# Reading an antibody interface with KhpA

The target is KhpA, an RNA-binding protein from candidate-phyla bacteria. Its binding site is built largely from helices and loops, with a hydrophobic patch beside several basic side chains.

Target sequence: MKDLLDYIVKSLASKPDAVQITEETEGDTVNLSLSVAPEDMGMVIGKSGQTIRSIRKLLIARAMAENSNLRVNLNLVEVK

Starting antibody Fv: VH: EVQLVQSGAEVKKPGASVKVSCKASGYTFTSFAMHWVRQAPGQGLEWIGGIYPGDGDKIYRRKFQGRVTMTADTSTSTVYMELSSLRSEDTAVYYCARGFHNFFGYWGQGTLVTVSS VL: DVQVTQSPSSLSASVGDRVTITCRSSQSISNYPDDDPLSWYLHKPGKAPQLLIYEADSRESGVPDRFSGSGSGTDFTLTISSLQPEDFATYYCMQYYKGLYTFGQGTKVEIK

Co-folded model of the target and the binder:
């Protein structure tokens, strides 16, 4: 999960070396925490959250392709 | 810290216009949508619309289409909401709120707009 | 248009009580399994609304753990496990659906 998220976000970010991702699994849930440079927040989220929702859908599709029943939570952490 | 500071209270007559400002600080202004929500006396919260300061894109609830205009000034990190053709039912406290994904985590202090004849 | 209805419209409860407020949408607002764009807000007279719960069940930072959210699709619940004196307020759900935000009509919680 983390590797796919890392690839997608670094491809969008103007400062890819500021991208940080942590992955924690609790039971059947994978919690991904993402932080990006402040100037990249708008690009990653999208105006009404459409971009970050699309990224989450791709992560869920990857989990389904691996025959996983994991629930995927994607949390974008605001770095100020 | 994130702060949203709104302009002061307004008293207007029916048929006039009002322009409320919301000055943002503590974050990248162009990365987040700004929304306007109002509460009339004795009523619930009502979403009016939102603007994305990054490109000026706007979405208004249909009820307000044609009467509301939202603008953003990136040089001052300020969003404006103008409501025209005011009626007594437009008397309300008007809030700006910063959008993050699909929820409103930070709110301005509110601006009372009173429309009276 | 998707409508959202809260119940009850008001309630009275004692400190320490478990309080449950429901929010029902006229159609499913789920974008994908476990992706329910519904949030809960606390509003006190003279103050700005305060976010409590986002994405149906995620608690905002700094919100006490007695507040929890649940539900999916059309039916959503805010629970206060042990009501405190500072919880006297009006509570609103808000849904997001296809570019539009809609608040429930509110639930006023009064402490006996």
């Amino acid at each position: 999960m983390k590797d796919l998220l890392d690839y997608i976000v670094k491809s969008l970010a103007s400062k890819p070396d500021a991208v940080q991702i942590t992955e924690e699994t609790e039971g059947d849930t994978v919690n991904l925490s993402l932080s990006v440079a402040p100037e990249d927040m708008g690009m990653v989220i999208g105006k009404s959250g459409q971009t970050i929702r699309s990224i989450r859908k791709l992560l869920i599709a990857r989990a389904m392709a691996e025959n996983s029943n994991l629930r995927v939570n994607l949390n974008l952490v605001e770095v100020k | 810290e994130v702060q949203l500071v709104q302009s002061g209270a307004e008293v207007k007559k029916p048929g006039a216009s009002v322009k409320v400002s919301c000055k943002a600080s503590g974050y990248t202004f162009t990365s987040f949508a700004m929304h306007w929500v109002r509460q009339a006396p004795g009523q619930g919260l009502e979403w009016i619309g939102g603007i994305y300061p990054g490109d000026g894109d706007k979405i208004y609830r249909r009820k307000f289409q044609g009467r509301v205009t939202m603008t953003a000034d990136t040089s001052t990190s300020t969003v404006y909401m103008e409501l025209s053709s005011l009626r007594s039912e437009d008397t309300a406290v008007y809030y700006c709120a910063r959008g993050f994904h699909n929820f409103f985590g930070y709110w301005g202090q509110g601006t009372l707009v009173t429309v009276s004849s | 248009d998707v409508q959202v209805t809260q119940s009850p419209s008001s309630l009275s409860a004692s400190v320490g009580d478990r309080v449950t407020i429901t929010c029902r949408s006229s159609q499913s607002i789920s974008n994908y399994p476990d992706d329910d764009p519904l949030s809960w807000y606390l509003h006190k007279p003279g103050k700005a609304p305060q976010l409590l719960i986002y994405e149906a069940d995620s608690r905002e930072s700094g919100v006490p753990d007695r507040f929890s959210g649940s539900g999916s699709g059309t039916d959503f619940t805010l629970t206060i496990s042990s009501l405190q004196p500072e919880d006297f307020a009006t509570y609103y759900c808000m849904q997001y659906y296809k570019g539009l935000y809609t608040f429930g009509q509110g639930t006023k919680v009064e402490i006996k």

Binder residues are always labelled heavy or light and are numbered sequentially along each chain; unlabelled residues belong to the target. Every structure and every effect on binding here is a computational prediction, not a measurement.

At the start, heavy Phe32 and heavy Phe100 cover Met41 and Ile45. Heavy Asp55 and heavy Asp57 pair with Lys47, heavy Arg98 pairs with Glu78, and CDR-L1 lies along the helix bearing Arg53, Arg56 and Lys57.

## 1. Heavy Phe32Thr and light Asp35Glu

Relative to the starting design, predicted binding deteriorates with these mutations. Heavy Phe32 rests against Met41, Ile45 and Glu78, while light Asp35 only grazes Arg53 and Arg56. The variant cannot be placed reliably, but a small, polar threonine plausibly covers the hydrophobic patch less well.

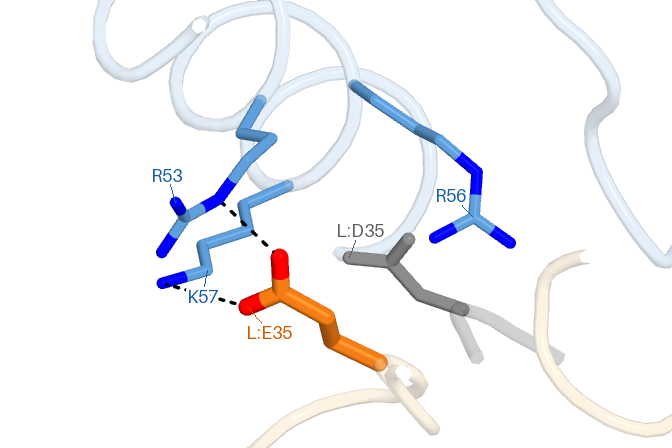
Light Asp35Glu is shown with the old side chain in gray, the new one in orange, and target Arg53, Arg56 and Lys57 in blue. Here and below, any dashes link polar atoms that lie close in one sampled model; the description keeps to bonds found in a majority of the models.

## 2. Heavy Asp55Glu and light Pro33Ala

With this pair, computed binding worsens sharply. Heavy Asp55 forms a salt bridge with Lys47, and light Pro33 brushes Arg56. No dependable pose emerges afterwards. The longer acid may misplace its charge, or losing proline may loosen CDR-L1.

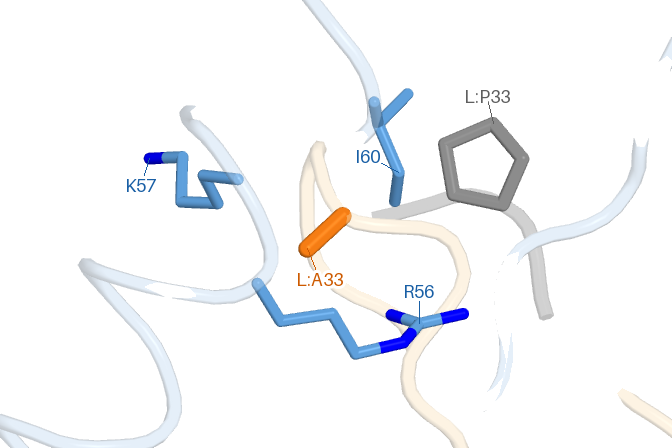
Light Pro33Ala is laid onto the earlier pose, beside target Arg56, Lys57 and Ile60.

## 3. Heavy Ser31Asp and light Asp34Asn

These changes make the modelled hold on the target looser. Heavy Ser31 lies against Met41; light Asp34 pairs with Arg71 and hydrogen-bonds through its backbone to Arg56. The new geometry is uncertain, but adding charge beside methionine and removing it beside arginine could both be costly.

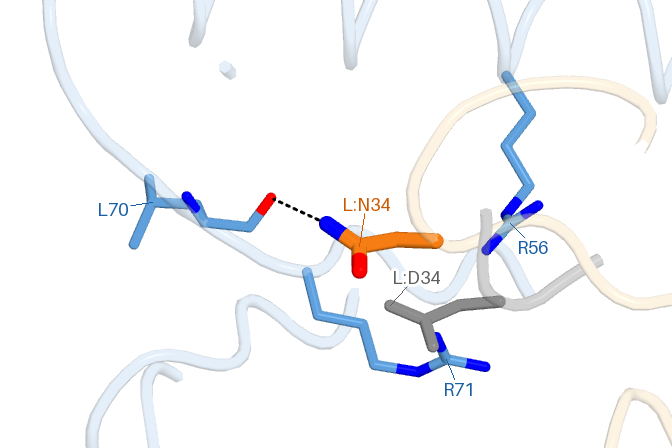
Light Asp34Asn appears with target Arg56, Leu70 and Arg71.

## 4. Heavy Phe32Lys and light Asp34Glu

With the start still the baseline, this design greatly lowers predicted affinity. Lysine replaces the ring covering Met41 and Ile45, and the acid facing Arg71 grows longer. Without a trustworthy pose, a penalty for putting charge on the hydrophobic patch remains an inference.

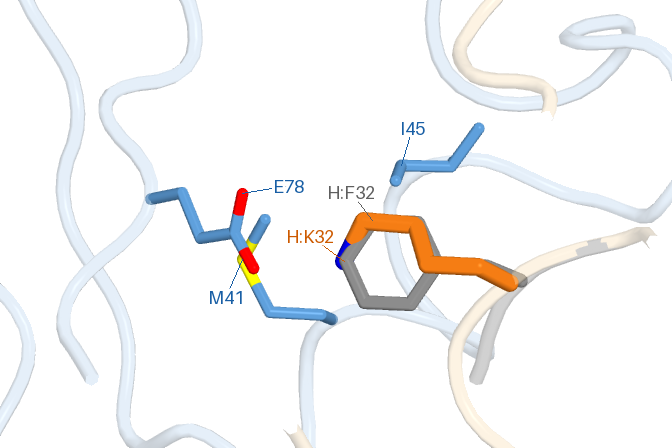
Heavy Phe32Lys is laid onto the earlier pose, near target Met41, Ile45 and Glu78.

## 5. Heavy His101Leu and light Tyr96Glu

Together these mutations are predicted to make a far better binder. In CDR-H3, heavy His101 touches Gly49 and Ile52, whereas leucine settles against Ile45. In CDR-L3, light Glu96 keeps tyrosine's contact with Ser48 and adds a salt bridge to Arg53. Heavy Thr28 and heavy Ser31 also reach Pro38.

Both substitutions look complementary, one hydrophobic and one electrostatic, so neither takes sole credit. Both are carried into the new running best.

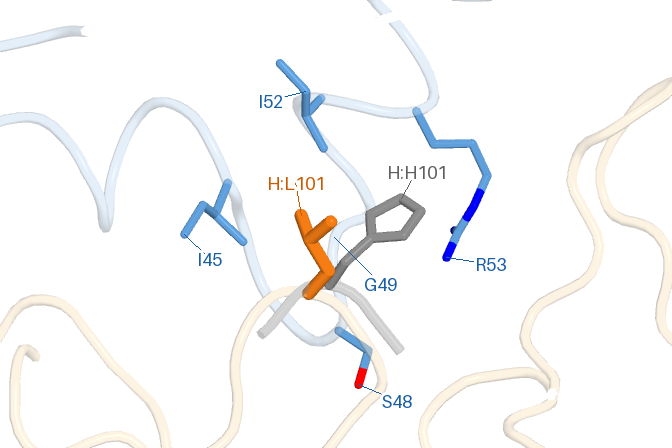
Heavy His101Leu is drawn among target Ile45, Gly49 and Ile52.

## 6. Heavy Ser31Val and light Tyr32Asp

With this pair installed, the target is expected to find the binder a much looser partner. Heavy Val31 touches Met41 but lacks serine's hydrogen bond to the Pro38 backbone. Light Asp32 keeps tyrosine's contact with Lys57 but loses Ile60, suggesting that a matching charge may not replace a broad ring.

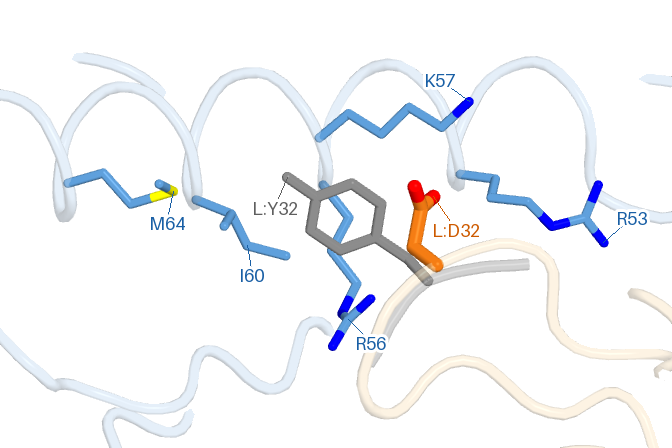
Light Tyr32Asp is shown with target Arg53, Lys57 and Ile60.

## 7. Heavy Thr28Ser and light Pro33Leu

Relative to the running best, predicted binding deteriorates steeply. Lacking threonine's methyl group, heavy Ser28 scarcely reaches Pro38. Light Leu33 trades proline's backbone hydrogen bond to Arg56 for contact with Arg53 and Lys57. Light Asp35 gains a salt bridge to Arg56, but light Tyr32 leaves Ile60, so proline may help organize this loop.

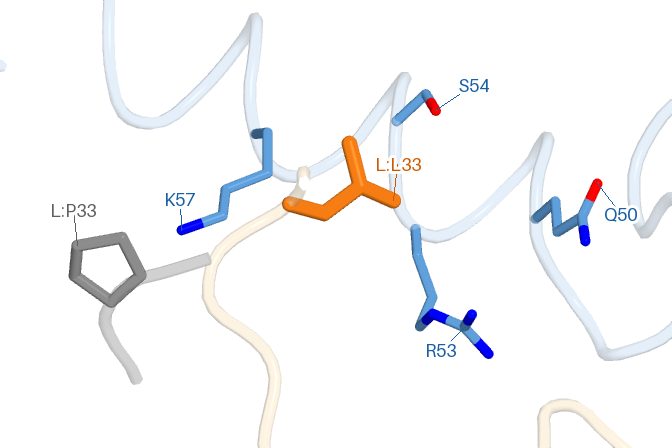
Light Pro33Leu appears near target Arg53 and Lys57, with the old binder laid onto the new pose.

## 8. Heavy Ser31Asp and light Glu96Tyr

Here computed binding worsens greatly, and the complex has no reliable arrangement. The mutations remove the serine that bonds to the Pro38 backbone and the glutamate that pairs with Arg53. Neither replacement offers the same chemistry, which may explain the loss.

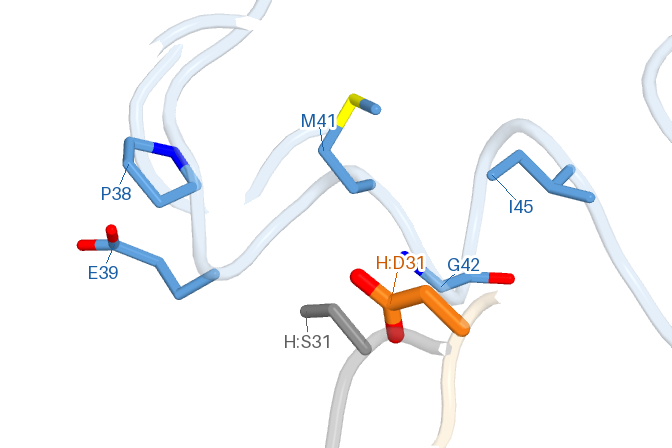
Heavy Ser31Asp is drawn beside target Pro38, Glu39 and Met41.

## 9. Heavy Ser31Tyr and light Tyr32Leu

The modelled hold becomes much looser with these changes. Heavy Tyr31 exchanges the Pro38 hydrogen bond for contact with Met41 and Ile45. The pose shifts and heavy Phe32 loses those same residues, as though crowded out. Light Leu32 keeps Ile60 and reaches Met64, but gives up Lys57.

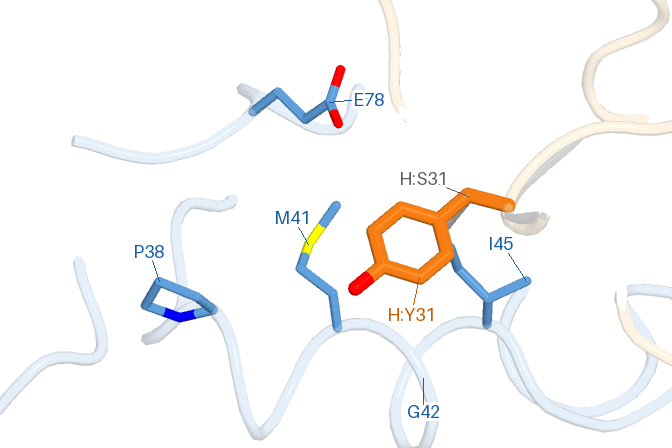
Heavy Ser31Tyr appears with target Pro38, Met41 and Ile45, with the old binder laid onto the new pose.

## 10. Light Asp34Gln and light Glu96Gln

Against the running best, neutralizing these two acids lowers predicted affinity. Light Gln34 loses the salt bridge to Arg71, although it hydrogen-bonds to Arg56 and the backbones of Leu70 and Val72. Light Gln96 only skims Arg53, glutamate's former partner. The added hydrogen bonds apparently do not repay what is lost.

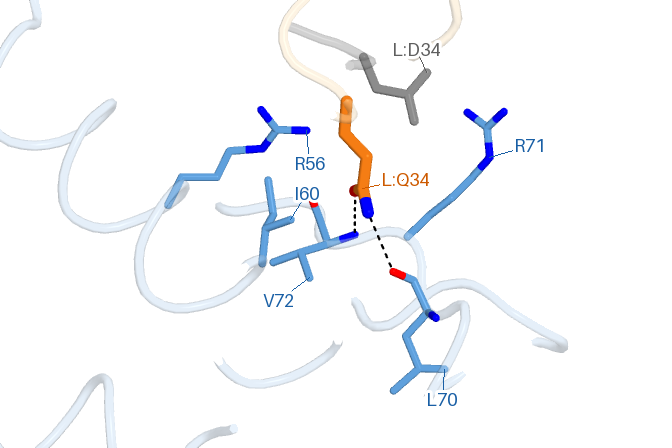
Light Asp34Gln is shown among target Arg56, Leu70, Arg71 and Val72.

## 11. Light Asp34Gly and light Gly99His

This design is predicted to be a better binder than the running best. Light Gly34 gives up the Arg71 salt bridge and makes a backbone hydrogen bond to Arg56. Where light Gly99 hardly meets Ser48, histidine leans on Lys47 and hydrogen-bonds to Ser48 and Gln50. Heavy Leu101 also gains Gly49 and Ile52.

A polar ring plausibly suits this target loop, though glycine's flexibility in CDR-L1 may contribute. Both mutations are carried forward.

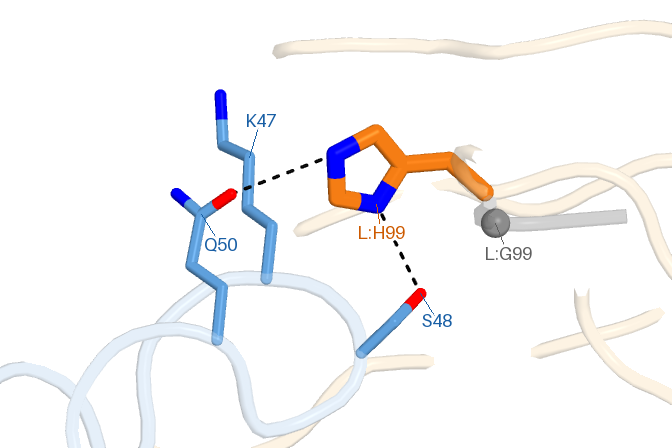
Light Gly99His is drawn with target Lys47, Ser48 and Gln50.

## 12. Heavy Tyr27Asn and heavy Ser31Leu

Given these mutations, the target is expected to find the binder a far looser partner. Heavy Asn27 loses tyrosine's faint contact with Glu78. Heavy Leu31 drops the Pro38 hydrogen bond and spreads over Met41, Gly42 and Ile45. The pose shifts and heavy Phe32 leaves Met41, again suggesting crowding.

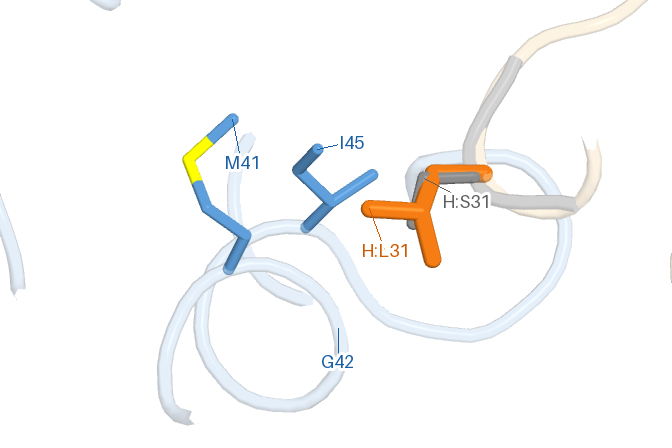
Heavy Ser31Leu appears by target Met41, Gly42 and Ile45, with the old binder laid onto the new pose.

## 13. Heavy Leu101His and light Tyr32Lys

Predicted binding deteriorates severely with this pair. Heavy His101 keeps Ile52 and bonds backbone to backbone with Gly49, but loses leucine's contact with Ile45. Light Tyr32 lies along Arg53 and Lys57, hydrogen-bonding to Arg56 and the Arg53 backbone. Lysine makes no lasting contact, perhaps because this basic helix repels it.

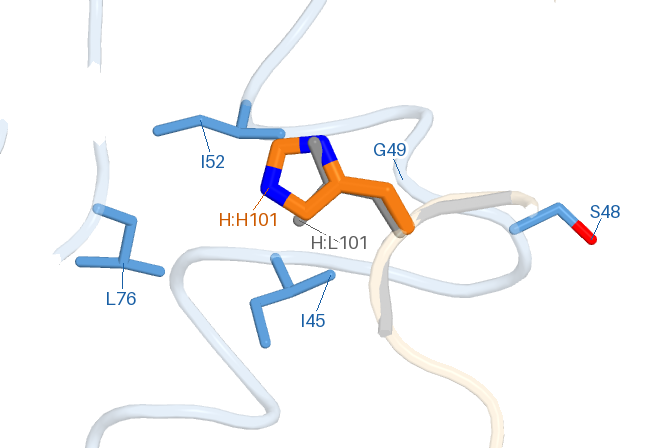
Heavy Leu101His is shown among target Ile45, Gly49 and Ile52.

## 14. Heavy Asp57Trp and heavy Gly105Pro

With these two mutations, computed binding improves. In CDR-H2, heavy Trp57 gives up aspartate's salt bridge but stays against Lys47, a side chain that aromatic rings often accommodate well. Heavy position 105 has no stable target contact before or after, though proline might stiffen CDR-H3. The contacts alone do not explain the gain. Both mutations join the running best.

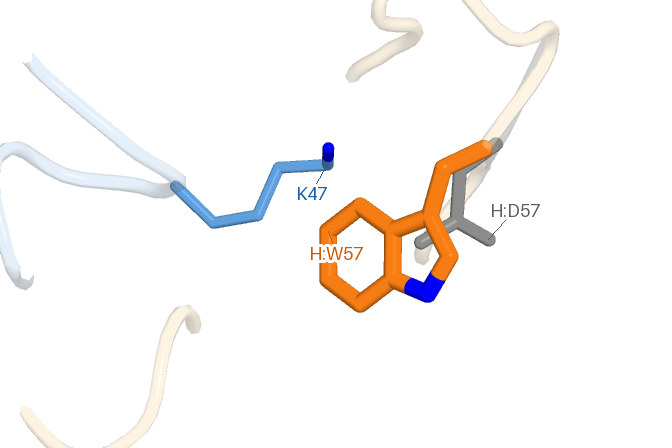
Heavy Asp57Trp is drawn beside target Lys47.

## 15. Light Tyr32Gly and light His99Gly

These two glycines leave the modelled hold looser. Light Gly32 loses tyrosine's contacts with Arg53, Arg56 and Lys57, while light Gly99 loses Lys47 and the hydrogen bond to Ser48. Other residues pick up contacts with Ser48, Arg53 and Arg56, apparently too little to replace the rings.

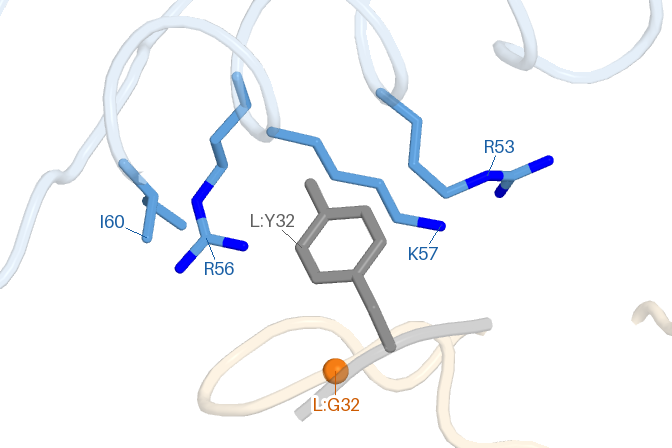
Light Tyr32Gly appears with target Arg53, Arg56, Lys57 and Ile60.

## 16. Heavy Ser31Asp and light Pro37Asn

With the running best as baseline, this pair greatly lowers predicted affinity. Heavy Ser31 bonds to Pro38 and touches Met41, whereas light Pro37 merely grazes Arg53. The variant's placement is unresolved. Aspartate may be unwelcome near Glu39, and losing proline may alter CDR-L1.

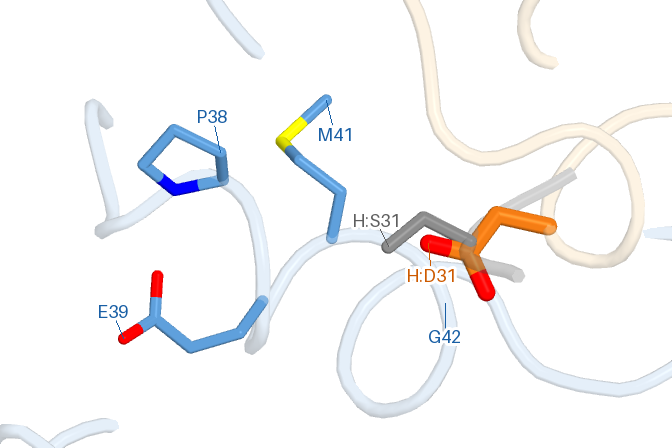
Heavy Ser31Asp is shown near target Pro38, Glu39, Met41 and Gly42.

## 17. Heavy Leu101Tyr and light His99Gly

These mutations are predicted to leave a much poorer binder. Heavy Tyr101 keeps Gly49 and Ile52 and hydrogen-bonds to Arg53, but both it and heavy Phe100 lose Ile45. Light Gly99 again forfeits histidine's contacts with Lys47 and Ser48, only brushing the latter. The bulky tyrosine may compound that loss by disturbing hydrophobic packing.

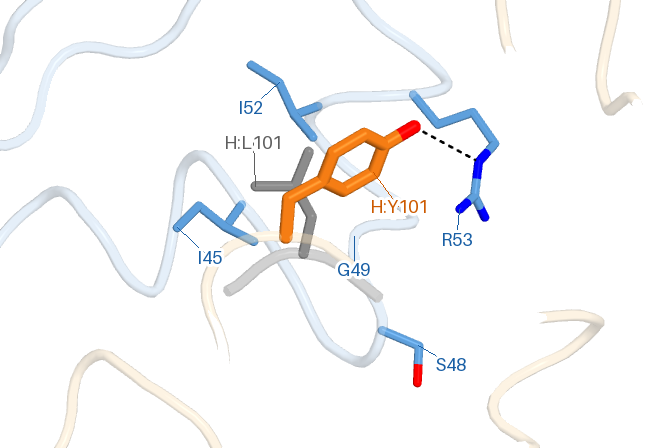
Heavy Leu101Tyr is drawn among target Ile45, Gly49, Ile52 and Arg53.

## What KhpA asks of a binder

The overall best is design 14: VH: EVQLVQSGAEVKKPGASVKVSCKASGYTFTSFAMHWVRQAPGQGLEWIGGIYPGDGWKIYRRKFQGRVTMTADTSTSTVYMELSSLRSEDTAVYYCARGFLNFFPYWGQGTLVTVSS VL: DVQVTQSPSSLSASVGDRVTITCRSSQSISNYPGDDPLSWYLHKPGKAPQLLIYEADSRESGVPDRFSGSGSGTDFTLTISSLQPEDFATYYCMQEYKHLYTFGQGTKVEIK

It carries heavy Asp57Trp, His101Leu and Gly105Pro, and light Asp34Gly, Tyr96Glu and Gly99His. It is predicted to bind far better than the start, through a confidently modelled interface.

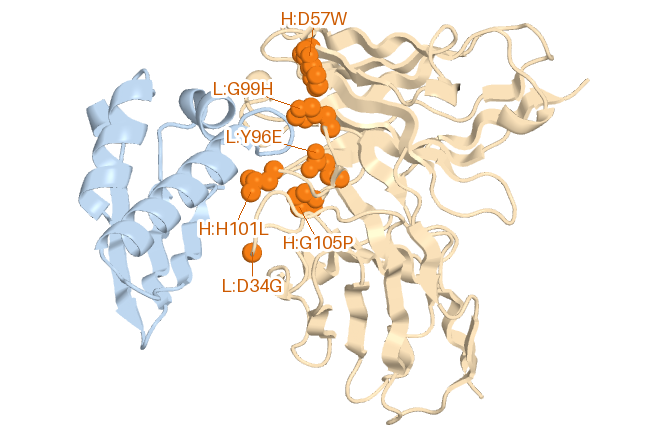
The final complex shows the target in pale blue and the binder in pale orange, with side chains that differ from the start as orange spheres.

Because mutations come in pairs, preferences at single positions are inferences. On the Met41 and Ile45 patch, the predictions favor hydrophobic side chains: heavy Phe32, Phe100 and Leu101. At its edge they favor small, hydrogen-bonding heavy Ser31, while heavy Arg98 supplies a countercharge for Glu78.

Around Lys47 and Ser48, the favored design combines an acid, heavy Asp55, with the rings of heavy Tyr52, heavy Trp57 and light His99. Along the basic helix, it uses aromatic light Tyr32 and acidic light Glu96, which pairs with Arg53. Not every salt bridge is needed: those from light Asp34 and heavy Asp57 disappear in improved designs.

The predictions argue against bulk or negative charge at heavy 31, polar replacements at heavy 32, histidine or tyrosine at heavy 101, and removing the CDR-L1 prolines, the light Tyr32 ring or the light Glu96 charge.